The starting design is an 84-residue minibinder of three helices, set against a bacterial corrinoid adenosyltransferase.

The target sequence is: MCETIIDLETETRNGLKIPKRPKVKHGAFQIYTGEGKGKSTASLGLMLRALGSGMHVYYMRMLKPRWKTGELKLCPEGFHPNLTFRNVPHYWALCVSKTIPEDVEAMKEKMKPEMEDFHQQVRSGKYDLIIADEINYCIHRELISLEKALEIVDDRPSHVELVFTGRHAKPELIEKADLVTEMRKVKHHFDQGIRARIGIEF

The starting binder is: MNVDVDKLTKDEALEKLRELDKAFNNGEDPFEDFETASDLYDKLAAKGLIAAKERMKAAGASDKQIEDFLDLVIYVGRLMFEGD

In silico complex, binder last:
Amino acid sequence: MCETIIDLETETRNGLKIPKRPKVKHGAFQIYTGEGKGKSTASLGLMLRALGSGMHVYYMRMLKPRWKTGELKLCPEGFHPNLTFRNVPHYWALCVSKTIPEDVEAMKEKMKPEMEDFHQQVRSGKYDLIIADEINYCIHRELISLEKALEIVDDRPSHVELVFTGRHAKPELIEKADLVTEMRKVKHHFDQGIRARIGIEF
Amino acid sequence: MNVDVDKLTKDEALEKLRELDKAFNNGEDPFEDFETASDLYDKLAAKGLIAAKERMKAAGASDKQIEDFLDLVIYVGRLMFEGD
Repeated sequence: MCETIIDLETETRNGLKIPKRPKVKHGAFQIYTGEGKGKSTASLGLMLRALGSGMHVYYMRMLKPRWKTGELKLCPEGFHPNLTFRNVPHYWALCVSKTIPEDVEAMKEKMKPEMEDFHQQVRSGKYDLIIADEINYCIHRELISLEKALEIVDDRPSHVELVFTGRHAKPELIEKADLVTEMRKVKHHFDQGIRARIGIEF
Repeated sequence: MNVDVDKLTKDEALEKLRELDKAFNNGEDPFEDFETASDLYDKLAAKGLIAAKERMKAAGASDKQIEDFLDLVIYVGRLMFEGD
């Protein structure tokens, strides 16, 4: 017995049957924070659900260099036609500076145009879900100004779902959020000597 | 990469860290074995960041600039190996 399938209107793009883009009336600002594993994983799960529902998604990955994690191997290669996946270049690199103190200041300067581009993506109306992975820590360490982050949140169109992830979310951002989820580290296999594993941590 | 970190000076360990950083930023994976990759990175960081701190102090960096840099490097490393 097949289930009764509610027939969503679909179209085929890149060989995929994709529901038509839903008309979202109200988007929320969400924060995933805390010391435990799960912040980025939850955001990837939300991305999958939104894409499967016909939403247009912008996923910005920060602070993680071009490490060949599973999602980096999949998402930038045209995984889904409604996904725009941006891996922000990591600019603190030990490999490029002869005077290490300049690396942090140089990174702050390189973040300014990245945040301006991100701001334009938030305003654009092109996306239903926007995820900024690890932005909370960038703000915490002042790689991105709190004032710029608040401006971006305030300038969000009412239909756009916006998700910030990362440790040490600022109280000012928490106050503006409609949903805040704290991932608490209760127990972690790394503390017990089990190292990172393909497909699980990267 | 096959490296015996115990035989490296702290400056040599820092240079190996810079090589790894460059490889990762180019989308390369210089490790042959993920279990040993974490241990190698931890050993290189423990030795090489001492040299980085010394170079930052010699260049006139404040204690805060040094702390901010080392905290960022450690945080990013933990993202890779602890996940999320």

The binder's third helix supplies much of the interface. Its D68 and D71 pair with target R141, its F69 and L72 meet a hydrophobic patch including target V104 and M107, and its Y75 lies against target E134, Y137 and R167. Binder F24, V76 and M80 gather around target W67, while D39 and D42 on the second helix pair with target R195.

Nothing here is measured: the structures are predicted, and each change in binding reflects how a model rates that variant's interface. Each design is made from the best so far, the incumbent, and compared with it.

## Positions 71 and 84

The first design changes D to W at position 71, removing a salt bridge to target R141, and D to H at position 84, where the tail touches target K39. It scores below the incumbent. The model cannot place it reliably, so we can only suspect that these basic residues prefer acidic partners.

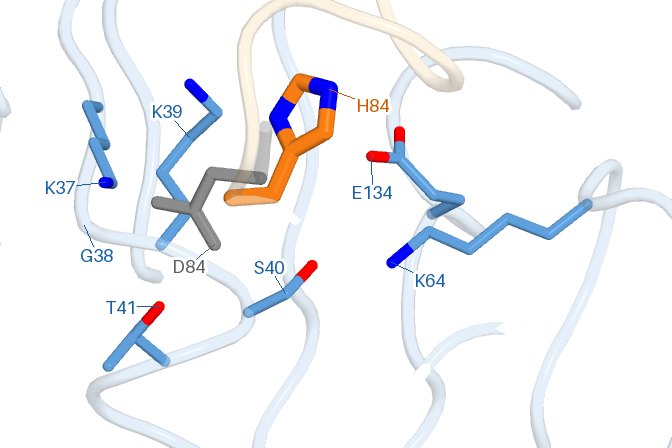
D to H at position 84 near target K37, K39 and K64, with the old side chain gray, the new one orange and target residues blue. Here and below, any dashes link polar atoms that lie close in one sampled model; the text follows the consensus of the predictions, so the two can differ.

## Positions 25 and 80

Next come N to K at position 25, which grazes target P65 and R66 from the first helix, and M to Q at position 80, which rests on target W67. Predicted binding is reduced, and the placement is uncertain. Lysine may be unwelcome near an arginine, or glutamine may cover the tryptophan less well.

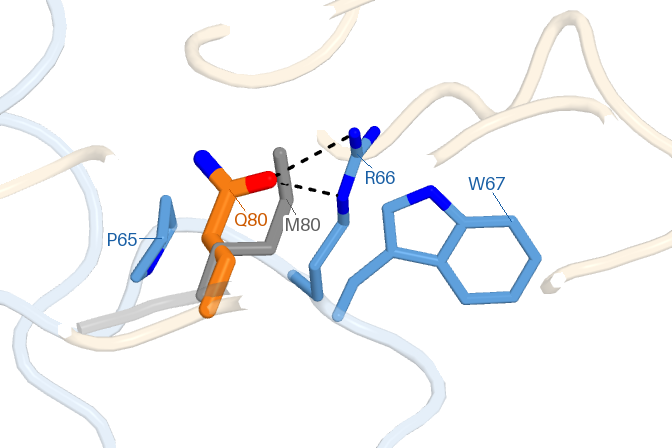
M to Q at position 80, beside target P65, R66 and W67.

## Positions 25 and 34

Here N to Q at position 25 lengthens the amide near target R66, and F to Q at position 34 removes a second-helix ring from target F202. Predicted binding is essentially unchanged. Binder Q25 makes a backbone hydrogen bond with target R66, and binder Q34 touches target I198 and F202, suggesting that the ring is dispensable.

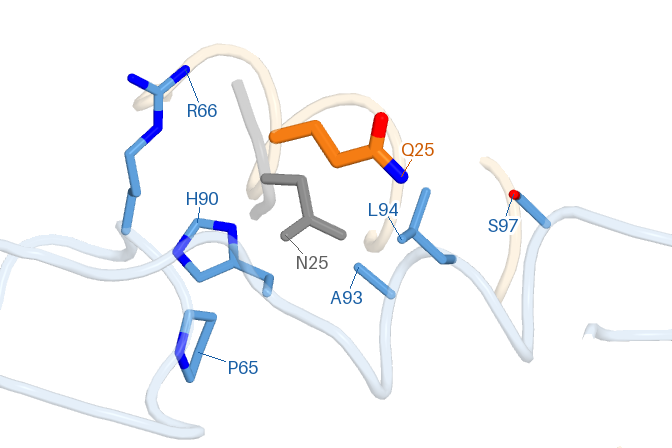
N to Q at position 25, with target P65, R66 and H90.

## Positions 75 and 80

Y to R at position 75 replaces the ring that hydrogen-bonds to target E134 and lies against Y137 and R167. With it comes M to Q at position 80, on target W67. The design scores below the incumbent and has no dependable pose. Arginine might pair with the glutamate, but it also brings positive charge toward target R167; either substitution could be responsible.

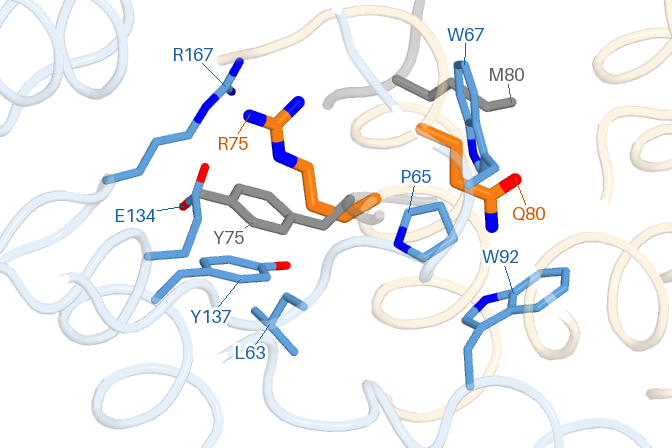
Y to R at position 75 and M to Q at position 80, among target W67, E134, Y137 and R167.

## Positions 34 and 56

In the second helix, F to Q at position 34, against target F202, joins M to L at position 56, which brushes target I100 and P101. The result is about level with the incumbent. Binder L56 settles on target I100, and binder Q34 reaches target W67, I198 and F202. Binder L72 leaves target W92, however, so gains and losses may cancel.

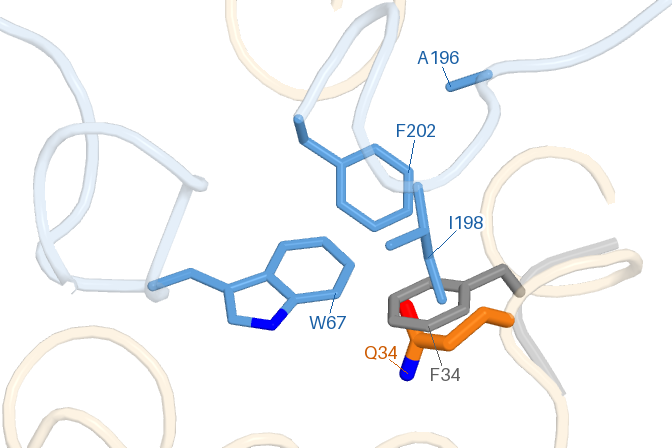
F to Q at position 34, with target W67, I198 and F202.

## Positions 42 and 67

D to L at position 42 gives up a salt bridge to target R195, and E to Q at position 67 neutralizes a residue at the fringe of target R141. Predicted binding hardly moves. The leucine finds target F190, and this hydrophobic contact may compensate for the lost charge pair.

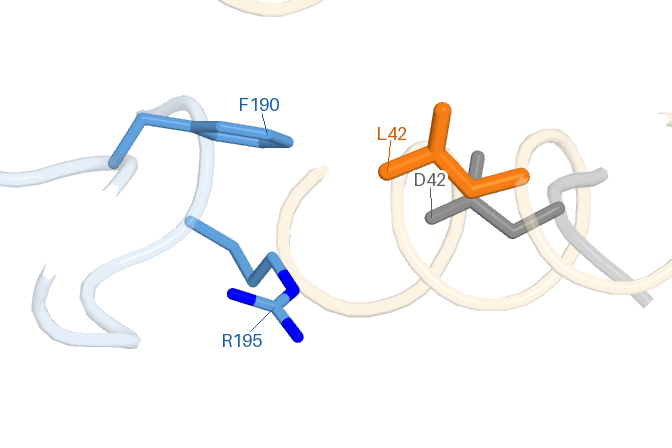
D to L at position 42, beside target F190 and R195.

## Positions 22, 38, 61 and 71

K to F at position 22 alters a glancing contact with target C95, and S to D at position 38 another with target F190 and R195. The design adds A to T at position 61, on target P101, and D to A at position 71, paired with target R141. Predicted binding is reduced, with no trustworthy pose to inspect. Both designs lacking binder D71 have lost ground, which hints that its salt bridge matters here.

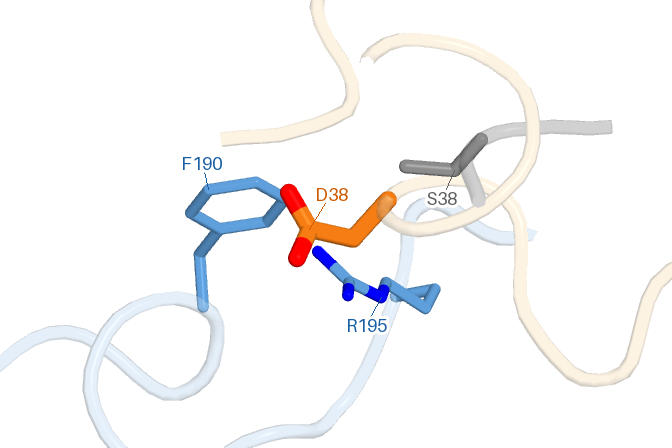
S to D at position 38 near target F190 and R195, with the variant laid onto the earlier design's pose.

## Positions 21 and 34

D to E at position 21 extends a first-helix acid that touches target A93 and hydrogen-bonds to the backbone of L94. F to H at position 34 changes the ring on target F202. The design scores about the same as the incumbent. The glutamate bonds to the backbone of target A93 instead, and the histidine meets target I198 and F202, apparently an even exchange.

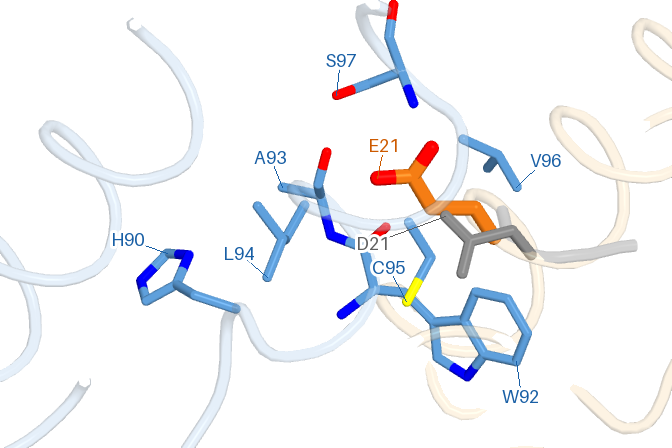
D to E at position 21, along target W92, A93 and L94.

## Positions 34, 69, 72 and 83

F to H at position 34, on target F202, now accompanies F to Y at position 69, on target L94 and V104, and L to I at position 72, on target W92, M107 and L143. G to D at position 83 adds an acid where the tail skims target K37 and E201. This design scores above the incumbent and replaces it, carrying all four substitutions forward.

Binder D83 forms a salt bridge with target K37 and a hydrogen bond to T41. Binder Y69 bonds to the backbone of target A93, while binder I72 touches target R141 and binder H34 touches target K68. The new polar contacts plausibly outweigh the loss of binder E82's salt bridge to target R167, though no substitution can take the credit alone.

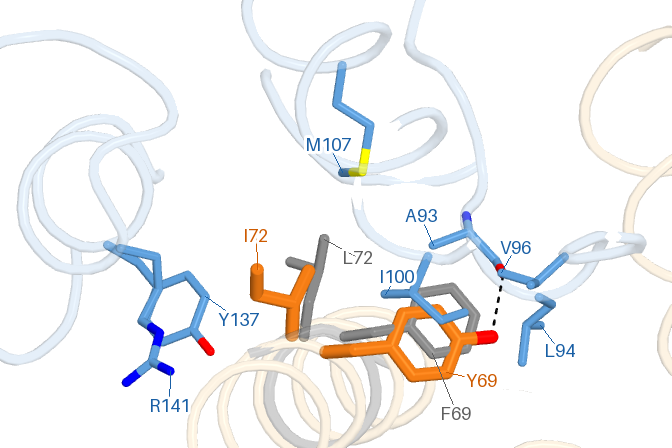
F to Y at position 69 and L to I at position 72, with target A93, I100, M107 and R141.

## Positions 21, 30, 76 and 83

The substitutions are D to L at position 21, P to T at position 30 and V to T at position 76, which touch target L94, W67 and W92 respectively, plus D to G at position 83, the partner of target K37 and T41. Predicted binding is greatly reduced, and the model finds no convincing arrangement. Removing the tail's acid while making hydrophobic contacts more polar is a reasonable explanation.

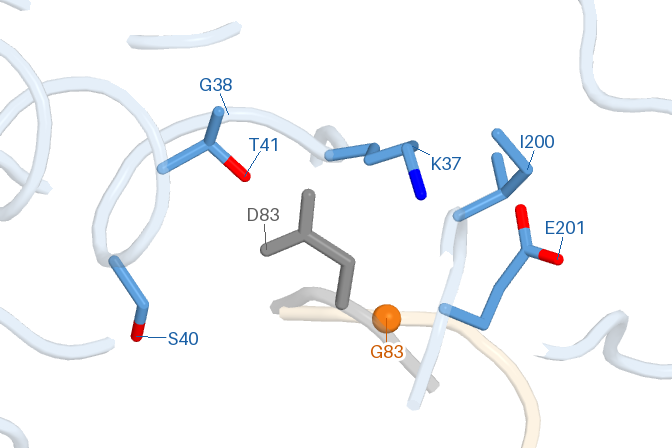
D to G at position 83, near target K37, T41 and E201.

## Positions 21 and 31

D to I at position 21 replaces the acid lying on target L94, and F to Q at position 31 replaces a second-helix ring on target W67. The design scores far above the incumbent and takes its place, with both substitutions kept.

The binder shifts. Its I21 lies against target W67 and V96, and its Q31 hydrogen-bonds to the backbone of target A196 and I198. Binder D29 gains a salt bridge to target K73, and binder H34 meets target F202. Each new side chain seems to suit its surroundings, hydrocarbon against a nonpolar surface and an amide against exposed backbone. Their effects cannot be separated, and the preceding leucine design warns that a hydrophobic residue at 21 is no guarantee.

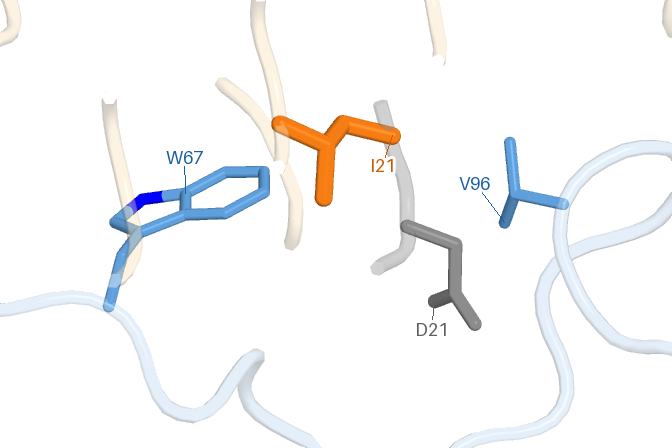
D to I at position 21 beside target W67 and V96, with the old binder laid onto the new pose.

## Positions 25 and 72

N to G at position 25 removes a side chain from target R66. I to S at position 72 shrinks one now nestled among target V104, M107, R141 and L143. Predicted binding falls sharply. The pose moves, the glycine only grazes target W67, and binder L44 and L49 leave target C95 and L94. Serine hydrogen-bonds to target R141, probably a poor return for vacating a hydrophobic patch.

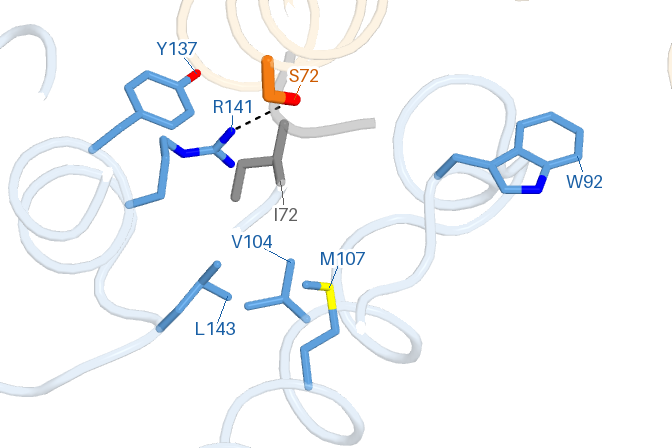
I to S at position 72, among target V104, M107, R141 and L143.

## Positions 14, 21, 24 and 39

The first helix takes L to Y at position 14, just reaching target C95; I to F at position 21, on target W67 and V96; and F to V at position 24, also on W67. D to Q at position 39 removes a salt bridge to target R195. This scores far below the incumbent. Binder F21 and V24 still touch target W67, but the pose shifts, binder Q39 finds no steady partner and binder Q31 loses its hydrogen bonds. Both altered shape and lost charge may contribute.

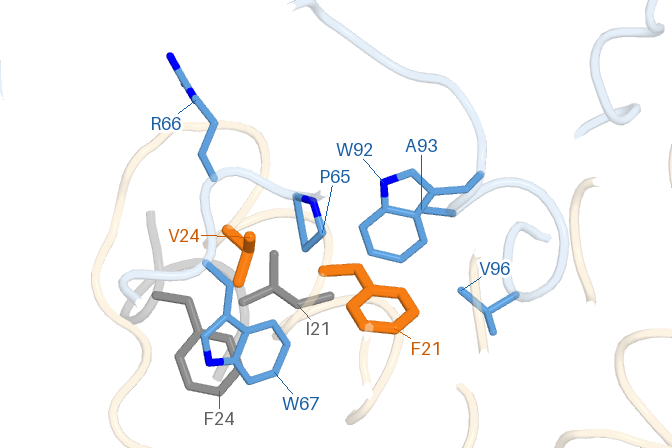
I to F at position 21 and F to V at position 24 near target R66, W67 and V96, with the old binder laid onto the new pose.

## Positions 24, 49, 69 and 76

This design combines F to Y at position 24, on target W67; L to F at position 49, on target L94; and V to L at position 76, on target Y91 and W92. It also has Y to T at position 69, where the tyrosine bonds to the backbone of target P101 and covers E102, D103, V104 and M107. Predicted binding is much reduced. Without a reliable pose, the likeliest guesses are that threonine is too short or that the enlarged residues crowd the interface.

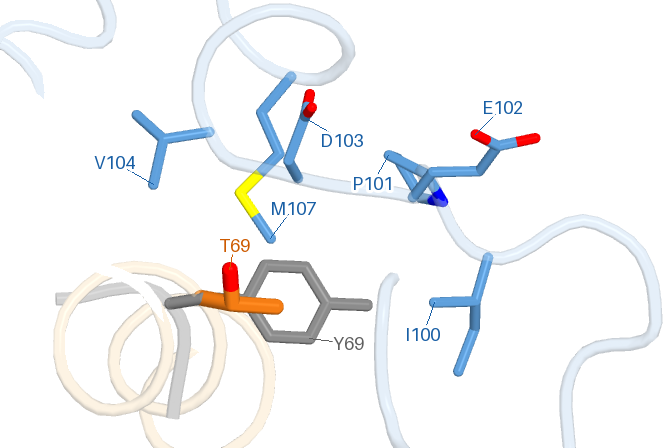
Y to T at position 69 near target P101, V104 and M107, with the variant laid onto the earlier design's pose.

## Positions 21, 25, 55 and 59

I to H at position 21 and N to Q at position 25 change the contacts with target W67, V96 and R66. R to H at position 55 replaces a residue bonded to the backbone of target E102, and A to N at position 59 one with no regular partner. The design lands far below the incumbent. In a shifted pose, binder Q25 and N59 bond to the backbone of target H90 and K98, respectively. But binder H21 moves to target L94, and binder H55 and Q31 lack the earlier hydrogen bonds, apparently the greater cost.

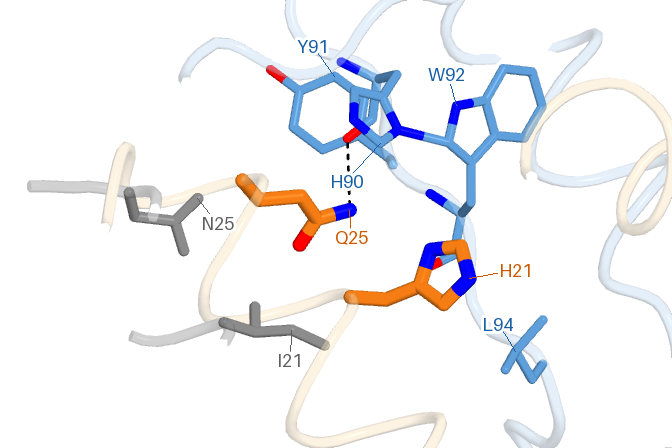
N to Q at position 25 and I to H at position 21 near target H90 and L94, with the old binder laid onto the new pose.

## Positions 23, 29, 42 and 68

A to R at position 23 and D to R at position 42 affect residues with no consistent target contact. D to E at position 29 lengthens the acid on target K73 and F202, and D to T at position 68 removes the one paired with target R141. Predicted binding is strongly reduced. Binder E29 keeps its salt bridge and R23 stays free, but T68 trades target R141 for V104, and binder R42 sits close to target R195. Lost attraction and added repulsion are both likely factors.

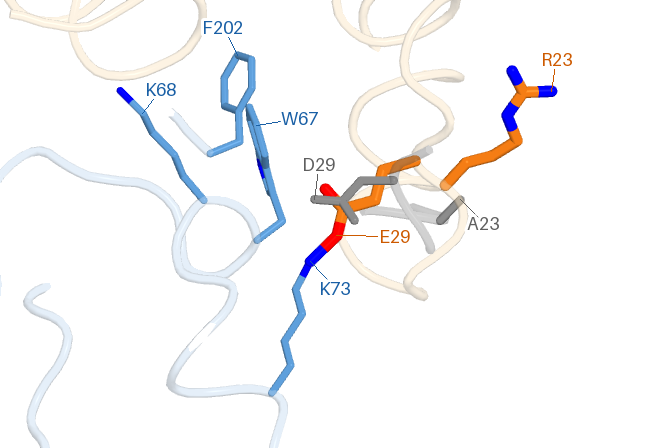
D to E at position 29 and A to R at position 23, with target W67, K73 and F202.

## Positions 41, 44, 80 and 83

Y to F at position 41, L to M at position 44 and M to Q at position 80 alter residues that together cover target W67, A93, C95 and V96. D to Y at position 83 removes the salt bridge to target K37. The design scores far below the incumbent. Binder F41 and M44 touch target C95, binder Q80 meets target P65 and W67, and binder Y83 merely brushes target E201. The lost charge pair and thinner hydrophobic cover could each explain it.

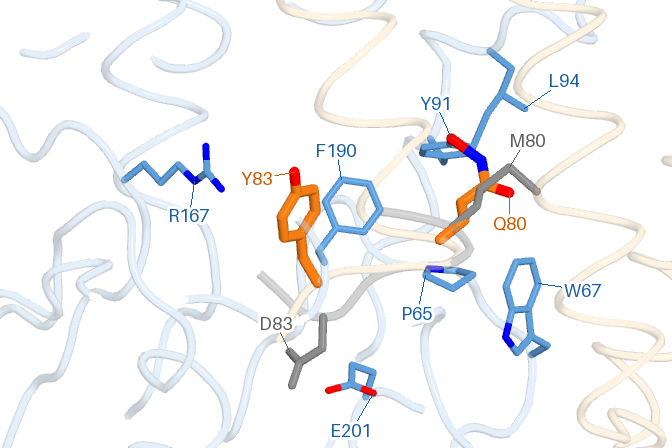
M to Q at position 80 and D to Y at position 83, with target P65, W67 and E201.

## What this target wants

The best design comes from the substitutions at positions 21 and 31, added to those at 34, 69, 72 and 83. Its predicted binding is far better than the start's, and its interface is modelled with confidence.

Its sequence is: MNVDVDKLTKDEALEKLRELIKAFNNGEDPQEDHETASDLYDKLAAKGLIAAKERMKAAGASDKQIEDYLDIVIYVGRLMFEDD

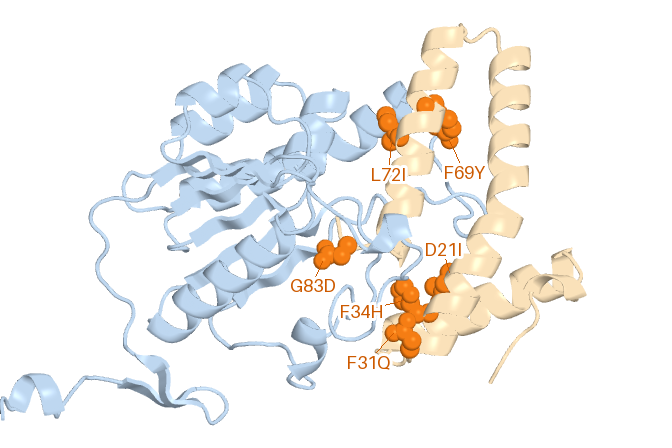
The final complex, with the target pale blue, the binder pale orange and side chains that differ from the start as orange spheres.

The predictions favor a hydrophobic center. Binder I21, F24 and M80 surround target W67, binder V76 meets target Y91 and W92, and an aliphatic residue at 72 lies against target V104, M107 and L143. They also favor side chains that can bond to the target's backbone, notably glutamine at 31 and tyrosine at 69. Around these, acids at binder positions 29, 39, 68 and 83 answer target K73, R195, R141 and K37. Position 34 appears tolerant, at least in the starting pose.

Because substitutions always come in groups, these preferences remain inferences. The predictions argue against small polar residues at 69 or 72, glutamine at 80, removing the paired acids, and placing positive charge near target R195. Nor do they reward new hydrogen bonds that come at the expense of the established fit.